The binder covered a largely nonpolar surface on a ubiquitin-like domain-containing protein from the Parcubacteria group, where a methionine-rich helix, the loop after it and the neighboring strands meet. Nothing here was measured: all structures and binding effects are computational predictions.

Target sequence: MNEEDMRKMAEDMSKISGVPKPVFLKIQYDGELQKITGKAEHSMFISEGATFSYLLHNIFIEYPEIAKRYSPGTLGFCIDGVPPKMHTPLFAGDTIIFSVPFHYSPE

Starting binder sequence: MNIKLIILLIFVKTVKSAIRSYKNTNPISDSTEMMLNMILYFLNKIEIQLEEIKSSRLTEEEQEEKVEKIEENMIKFIKILIKYLKKN

The two are predicted to dock like this:
């Protein structure tokens, strides 16, 4: 099933239930966070008009070990090269990069 | 105490947990991962609806009416999912 079919299916489900239409985002992780997630990137569906804080909460639900090891203040985030604020709205097609900007032990 | 509400909450939480476990323990295609993430999105919204009913000041009869509506929507979600899986 391609991405277009997935969007149409999500729209059909939203119309039936009255649940807000999801937007499709891409989440990317640095090498440190990949040790927890096991993947460099994945997709996520969130409510249209959701803020960055809502996205972050959903990431912590999916990967609770990230929240256990790092507070939100110790993580780095970028959307199109710009750090978001907690209230930054998210739009379809956004790519969010998560990183641990500090103190990885040097080798 | 609404028994059907509690059973549905347990069911939704169990299905979400099973989907997350499957994603984390199996190699899956990008297409499969997208579909599972979309299913999780709607399950999350359904869980929130059920939790709001559980914590409400509604009577047991009022709770059951709302729960039955959510059951109907879950059946419709399954029908839509089957529709798109049969296309491909």

The starting design was a helical minibinder of 88 residues. Its second helix lay across the target's M6, M9 and M13 and the strand carrying F45. Its third helix ran along the target's helix, from D5 to I16, while its first formed salt bridges with the target's E62. Each variant was compared with the parent, meaning the best design up to that point, and all substitutions refer to the binder.

P27N+M38F was predicted to bind better and became the parent. In the second helix, M38 had touched the target's M6, M9, A10 and F45; the phenylalanine kept M9 and F45 and reached M13. The binder's Y41 also gained contact with M13 while losing V19. A rigid aromatic ring plausibly suited this bed of flexible methionines. Loop position 27 made no lasting target contact with either side chain, so F38 was the likelier cause, though the pair was not separated.

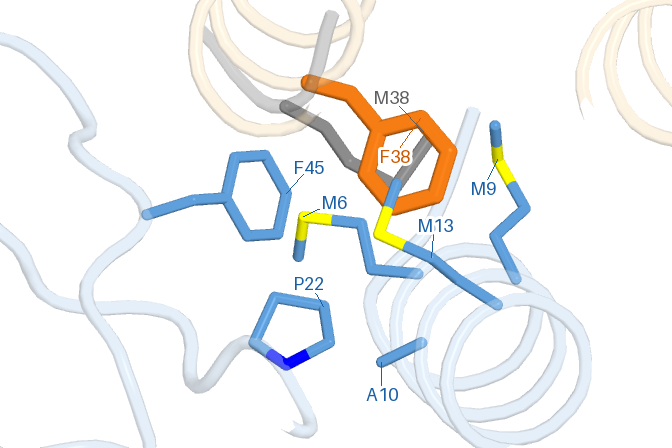
M38F beside the target's M6, M9, M13 and F45, with the old side chain in gray, the new one in orange and target residues in blue. Here and below, any dashes link polar atoms that lie close in one sampled model; only those that persist from model to model count as bonds in the text.

F38W+Y41Q ranked far lower, and the model could not place the binder with confidence. The parent's F38 and Y41 had together covered the target's M9, M13, P22 and F45. Tryptophan may have been too bulky, or glutamine too small and polar to replace a ring.

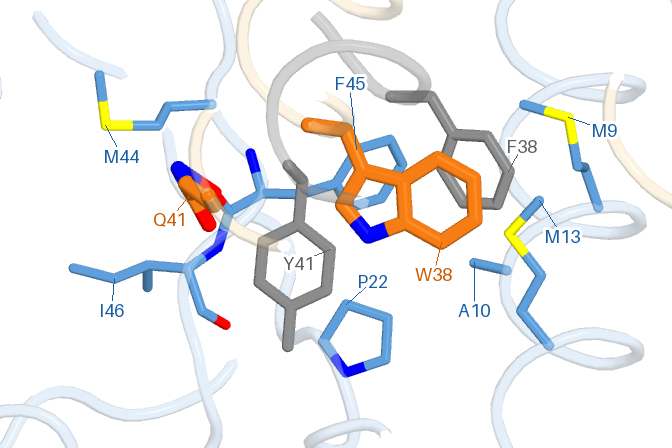
Y41Q and F38W with the target's M9, M13, P22 and F45.

Y41F was predicted to bind worse and was dropped. The ring still lay against the target's M13, P22, F45, I46 and S47, but without the hydroxyl it lost hydrogen bonds to the P20 backbone and to S47. A salt bridge from the binder's R20 to the target's E62 also disappeared. With the ring's contacts intact, the missing hydrogen bonds were the simplest explanation.

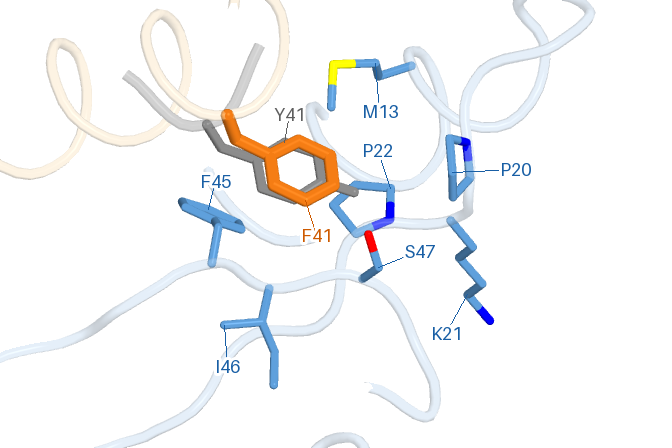
Y41F among the target's P20, P22, F45 and S47.

K69N left the ranking essentially unchanged, so the parent stayed. This third-helix lysine had only grazed the target's S17, and asparagine made no persistent contact, suggesting that little depended on it.

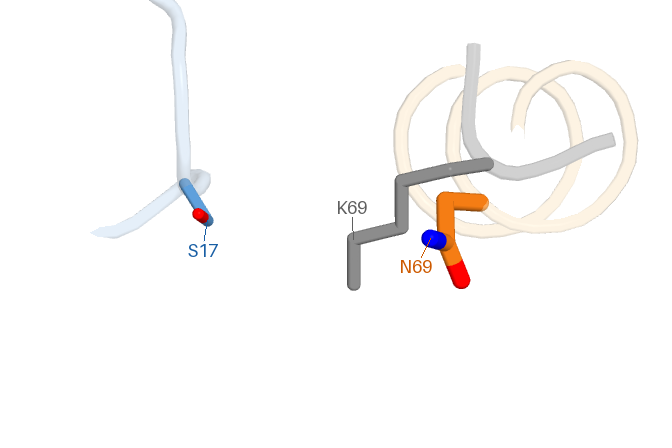
K69N near the target's S17.

With E33K, the binder was less likely to bind, by the model, and no reliable pose emerged. E33, in the second helix, had formed a salt bridge with the target's K39. Reversing its charge would put two lysines close together, presumably turning attraction into repulsion. The glutamate was retained.

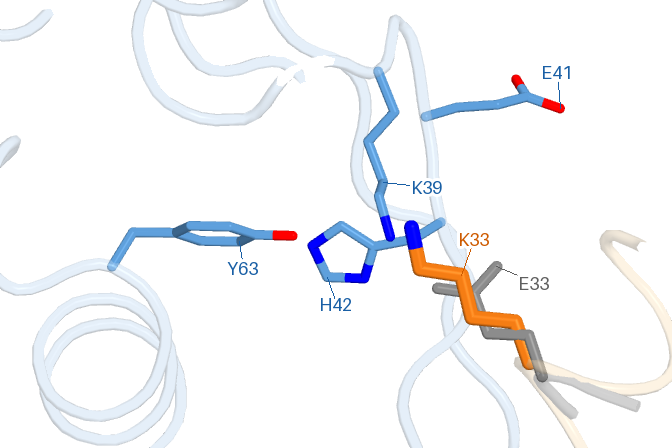
E33K overlaid on the parent's pose, near the target's K39, E41, H42 and Y63.

M34I was far superior by the score and was carried forward. The second-helix methionine had touched the target's M1, M6, F24 and F45. Isoleucine kept all but M1, which the binder's M35 also stopped touching. The contacts alone did not explain so large a gain. One possibility is that a compact, branched side chain fitted this nonpolar patch while giving up less freedom of motion than methionine.

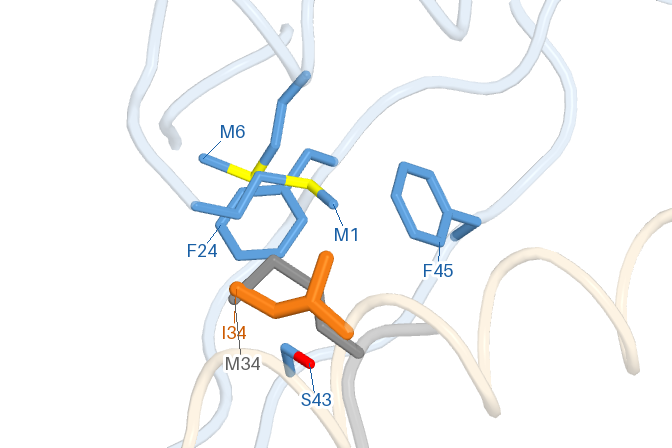
M34I with the target's M1, M6, F24 and F45.

K45E was computed to be strongly unfavorable and was discarded. Both side chains, farther along the second helix, touched the target's P20, but only lysine hydrogen-bonded to S47. The binder's Y41 lost its own bond to S47, N37 lost one to S43, and F42 left I16. A new salt bridge between the binder's K23 and the target's E62 did not compensate. The shorter, acidic side chain seemed to unsettle the polar contacts along the strand.

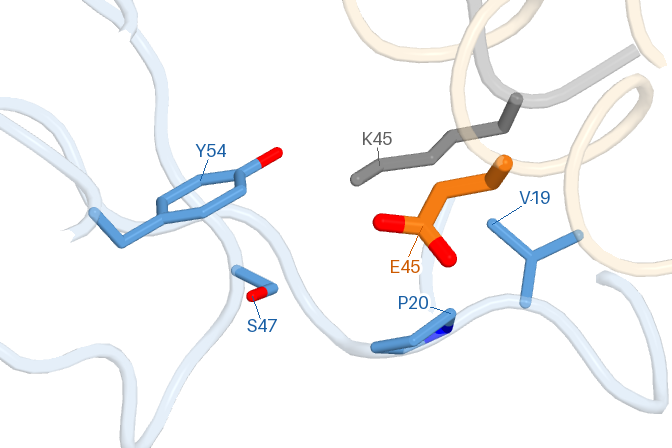
K45E beside the target's P20, S47 and Y54.

Y41W was predicted to bind much worse, so tyrosine stayed. Tryptophan kept most of the nonpolar contacts, added the target's V19 and still hydrogen-bonded to S47. However, the bond to the P20 backbone was gone, and the binder's F42 lost I16. Phenylalanine had lacked that same backbone bond, which suggested that the site needed tyrosine's particular shape and hydroxyl more than extra surface.

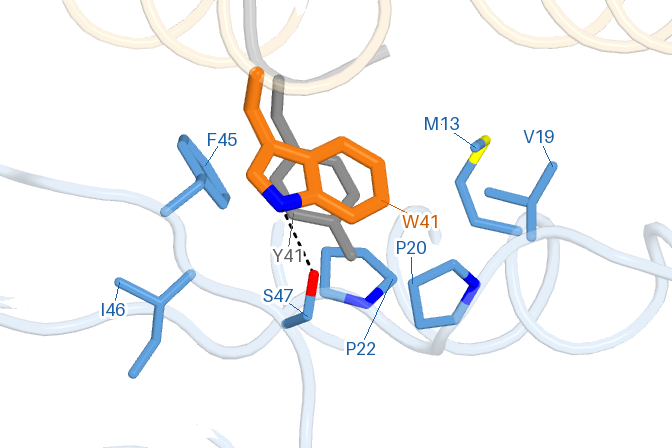
Y41W among the target's M13, V19, P20, P22 and S47.

F42W+K69N ranked far below the parent and yielded no trustworthy pose. F42 had nestled against the target's M13, I16 and V19, where the helix runs into the loop. Since K69N alone had made little difference in an earlier parent, the tryptophan was the probable cause, perhaps because it overfilled this corner.

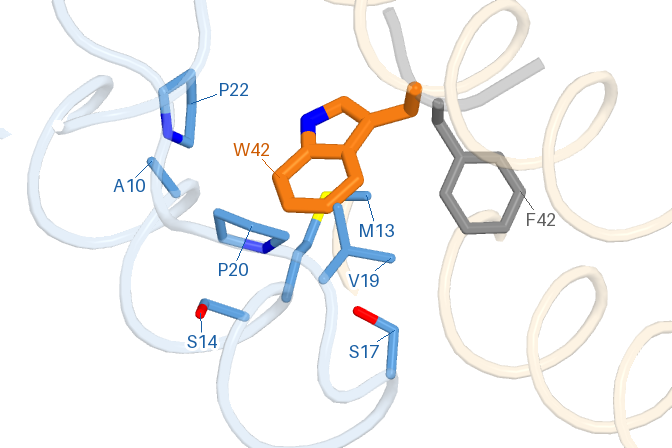
F42W with the target's M13, S17, V19 and P22.

R20K was more likely to bind, by the model, and became the parent. By then the first-helix arginine only brushed the target's E62, and lysine had no consistent target contact. The charge was conserved, and the contacts offered no explanation for the improvement.

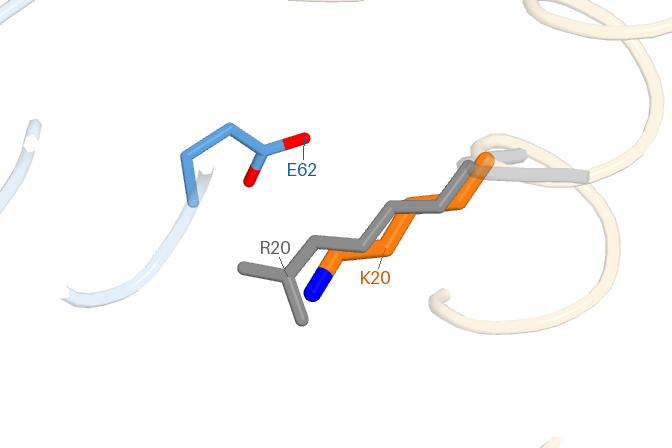
R20K near the target's E62.

N73S+N88Q was about level with the parent by the score and was not adopted. In the third helix, N73 had rested against the target's I16 and hydrogen-bonded to the S17 backbone; serine only skimmed both. Q88, at the binder's end, made a faint contact with the target's M1. Elsewhere, the binder's M35 reached that same methionine and F38 reached P22. The lost bond was either dispensable or offset by these gains.

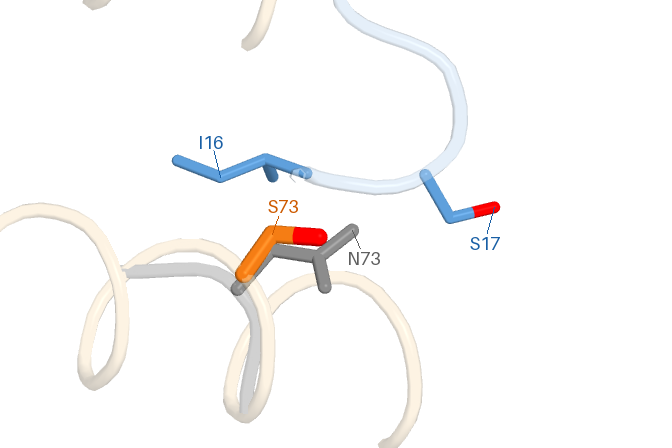
N73S beside the target's I16 and S17.

F42V+I80L was far inferior by the score, leaving the binder's position uncertain. Valine would probably fall short of filling the space F42 had occupied among the target's M13, I16 and V19. Leucine changed the branching at third-helix position 80, which had touched the target's D12 and I16. Either substitution could have contributed, and neither was kept.

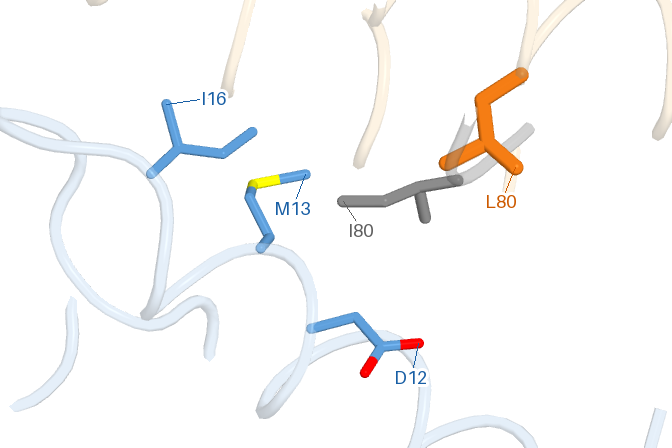
I80L overlaid on the parent's pose, with the target's D12, M13 and I16.

For N37Q+N73E, predicted binding was much worse, and the model settled on no dependable arrangement. The second-helix N37 had touched the target's F45 and hydrogen-bonded to both the backbone and side chain of S43. Glutamine's extra length may have misplaced its amide, while glutamate at 73 could not donate a hydrogen bond to the target's S17 backbone. Their effects could not be separated, and the parent stayed.

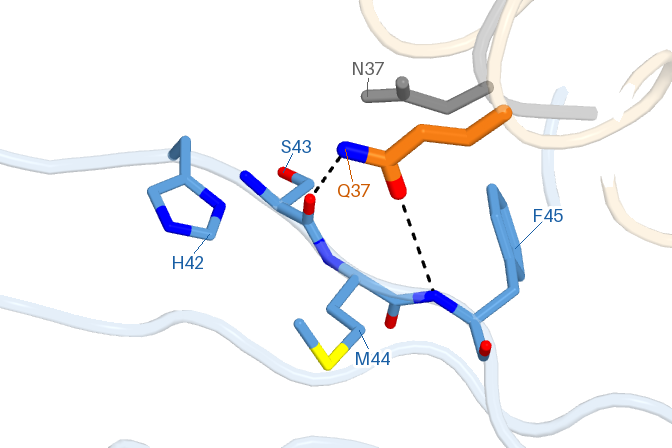
N37Q along the target's H42, S43, M44 and F45.

F38M+K69R ranked much lower and was set aside. Methionine returned to its original contacts with the target's M6, M9, A10 and F45, giving up M13. The binder's Y41 also lost M13, F42 lost I16, and S31 lost its hydrogen bond to the target's M1 backbone. R69 had no lasting contact with the target. This near reversal of the first variant's contact changes supported a preference for phenylalanine at 38, though a second substitution was again present.

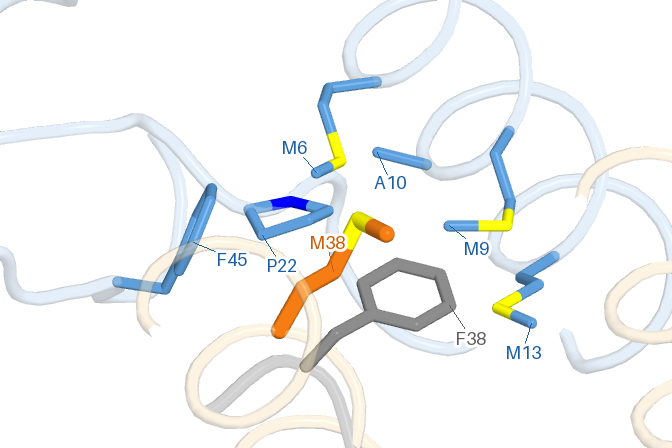
F38M with the target's M6, M9, A10, M13 and F45.

F38Y+Y41E was computed to be highly unfavorable, with no credible pose, and was dropped. It introduced a hydroxyl where F38 had met the target's M9, M13 and F45, and a charge where the ring of Y41 had covered P22 and F45. Shielding either group from water would probably be costly.

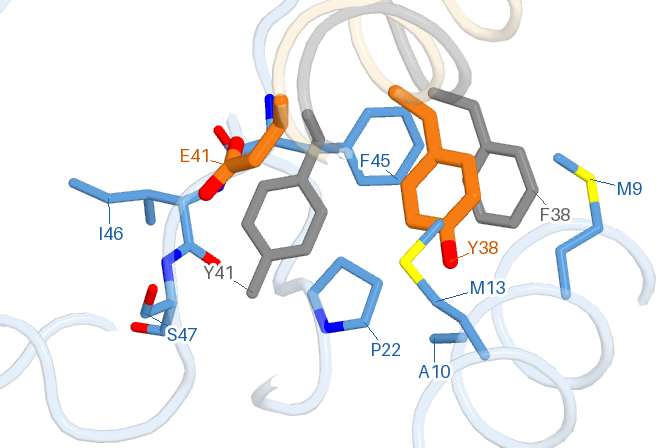
Y41E and F38Y overlaid on the parent's pose, near the target's M9, M13, P22 and F45.

F38V+F42I was far less likely to bind, by the model, which again could not dock it reliably. The two parent rings had flanked the target's M13, with F38 extending to F45 and F42 to I16 and V19. Both replacements were nonpolar but smaller, so the pair probably left too much space unfilled. Both phenylalanines were retained.

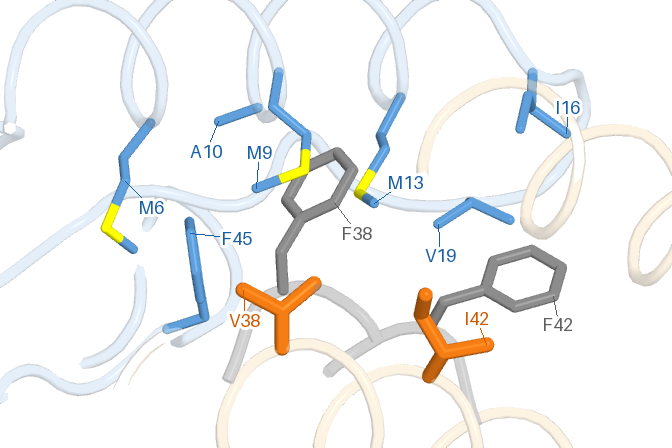
F38V and F42I with the target's M9, M13, I16, V19 and F45.

M1S+N37L was predicted to bind better and was kept. Leucine gave up asparagine's hydrogen bonds to the target's S43 and instead lay along S43, M44 and F45. The binder's F38 also gained contacts with the target's M1, M6 and A10. The binder's own first residue made no sustained contact before or after, so nonpolar coverage of the strand by L37 was the more plausible source of the gain, although it was not tested alone.

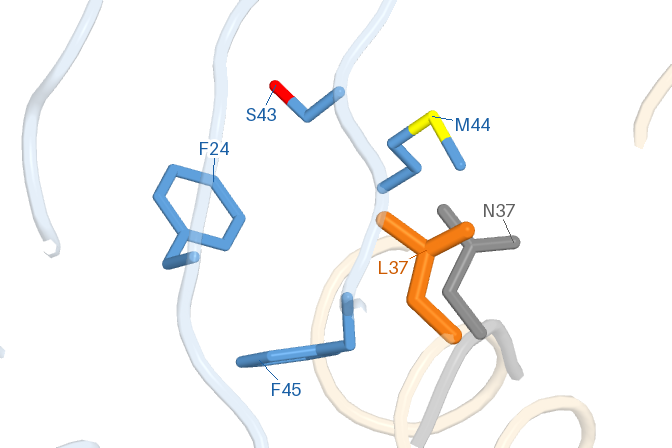
N37L with the target's F24, S43, M44 and F45.

That variant was the best overall. Carrying M1S, R20K, P27N, M34I, N37L and M38F, it ranked far higher than the starting design, and its predicted interface was confident.

Final binder sequence: SNIKLIILLIFVKTVKSAIKSYKNTNNISDSTEIMLLFILYFLNKIEIQLEEIKSSRLTEEEQEEKVEKIEENMIKFIKILIKYLKKN

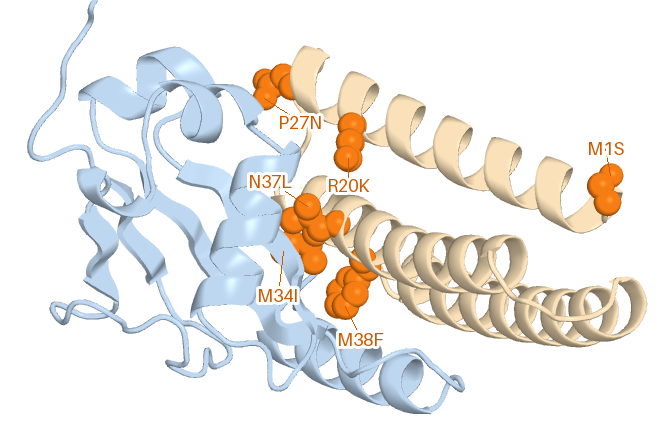
The final complex, with the target in pale blue, the binder in pale orange and side chains that differ from the start as orange spheres.

The predictions favored a closely fitted nonpolar face on the binder's second helix. That meant isoleucine at 34 against the target's M6 and F45, probably leucine at 37 along the S43 to F45 strand, and phenylalanines at 38 and 42 on either side of M13. At the edge of this patch they favored Y41, hydrogen-bonded to the target's P20 backbone and S47, and K45, also bonded to S47. In the final model, the third helix added K76, F77, I80 and Y84 against the target's helix, with salt bridges from K83 to the target's D12 and from K87 to its D5, though none of these was varied alone.

The computed results argued against reversing the charge at binder positions 33 or 45, and against replacing Y41, even with another aromatic residue. Every variant that moved away from phenylalanine at 38 or 42 also ranked far lower, although each carried a second substitution. For this target, the predictions favored side chains of matching size and shape over added bulk.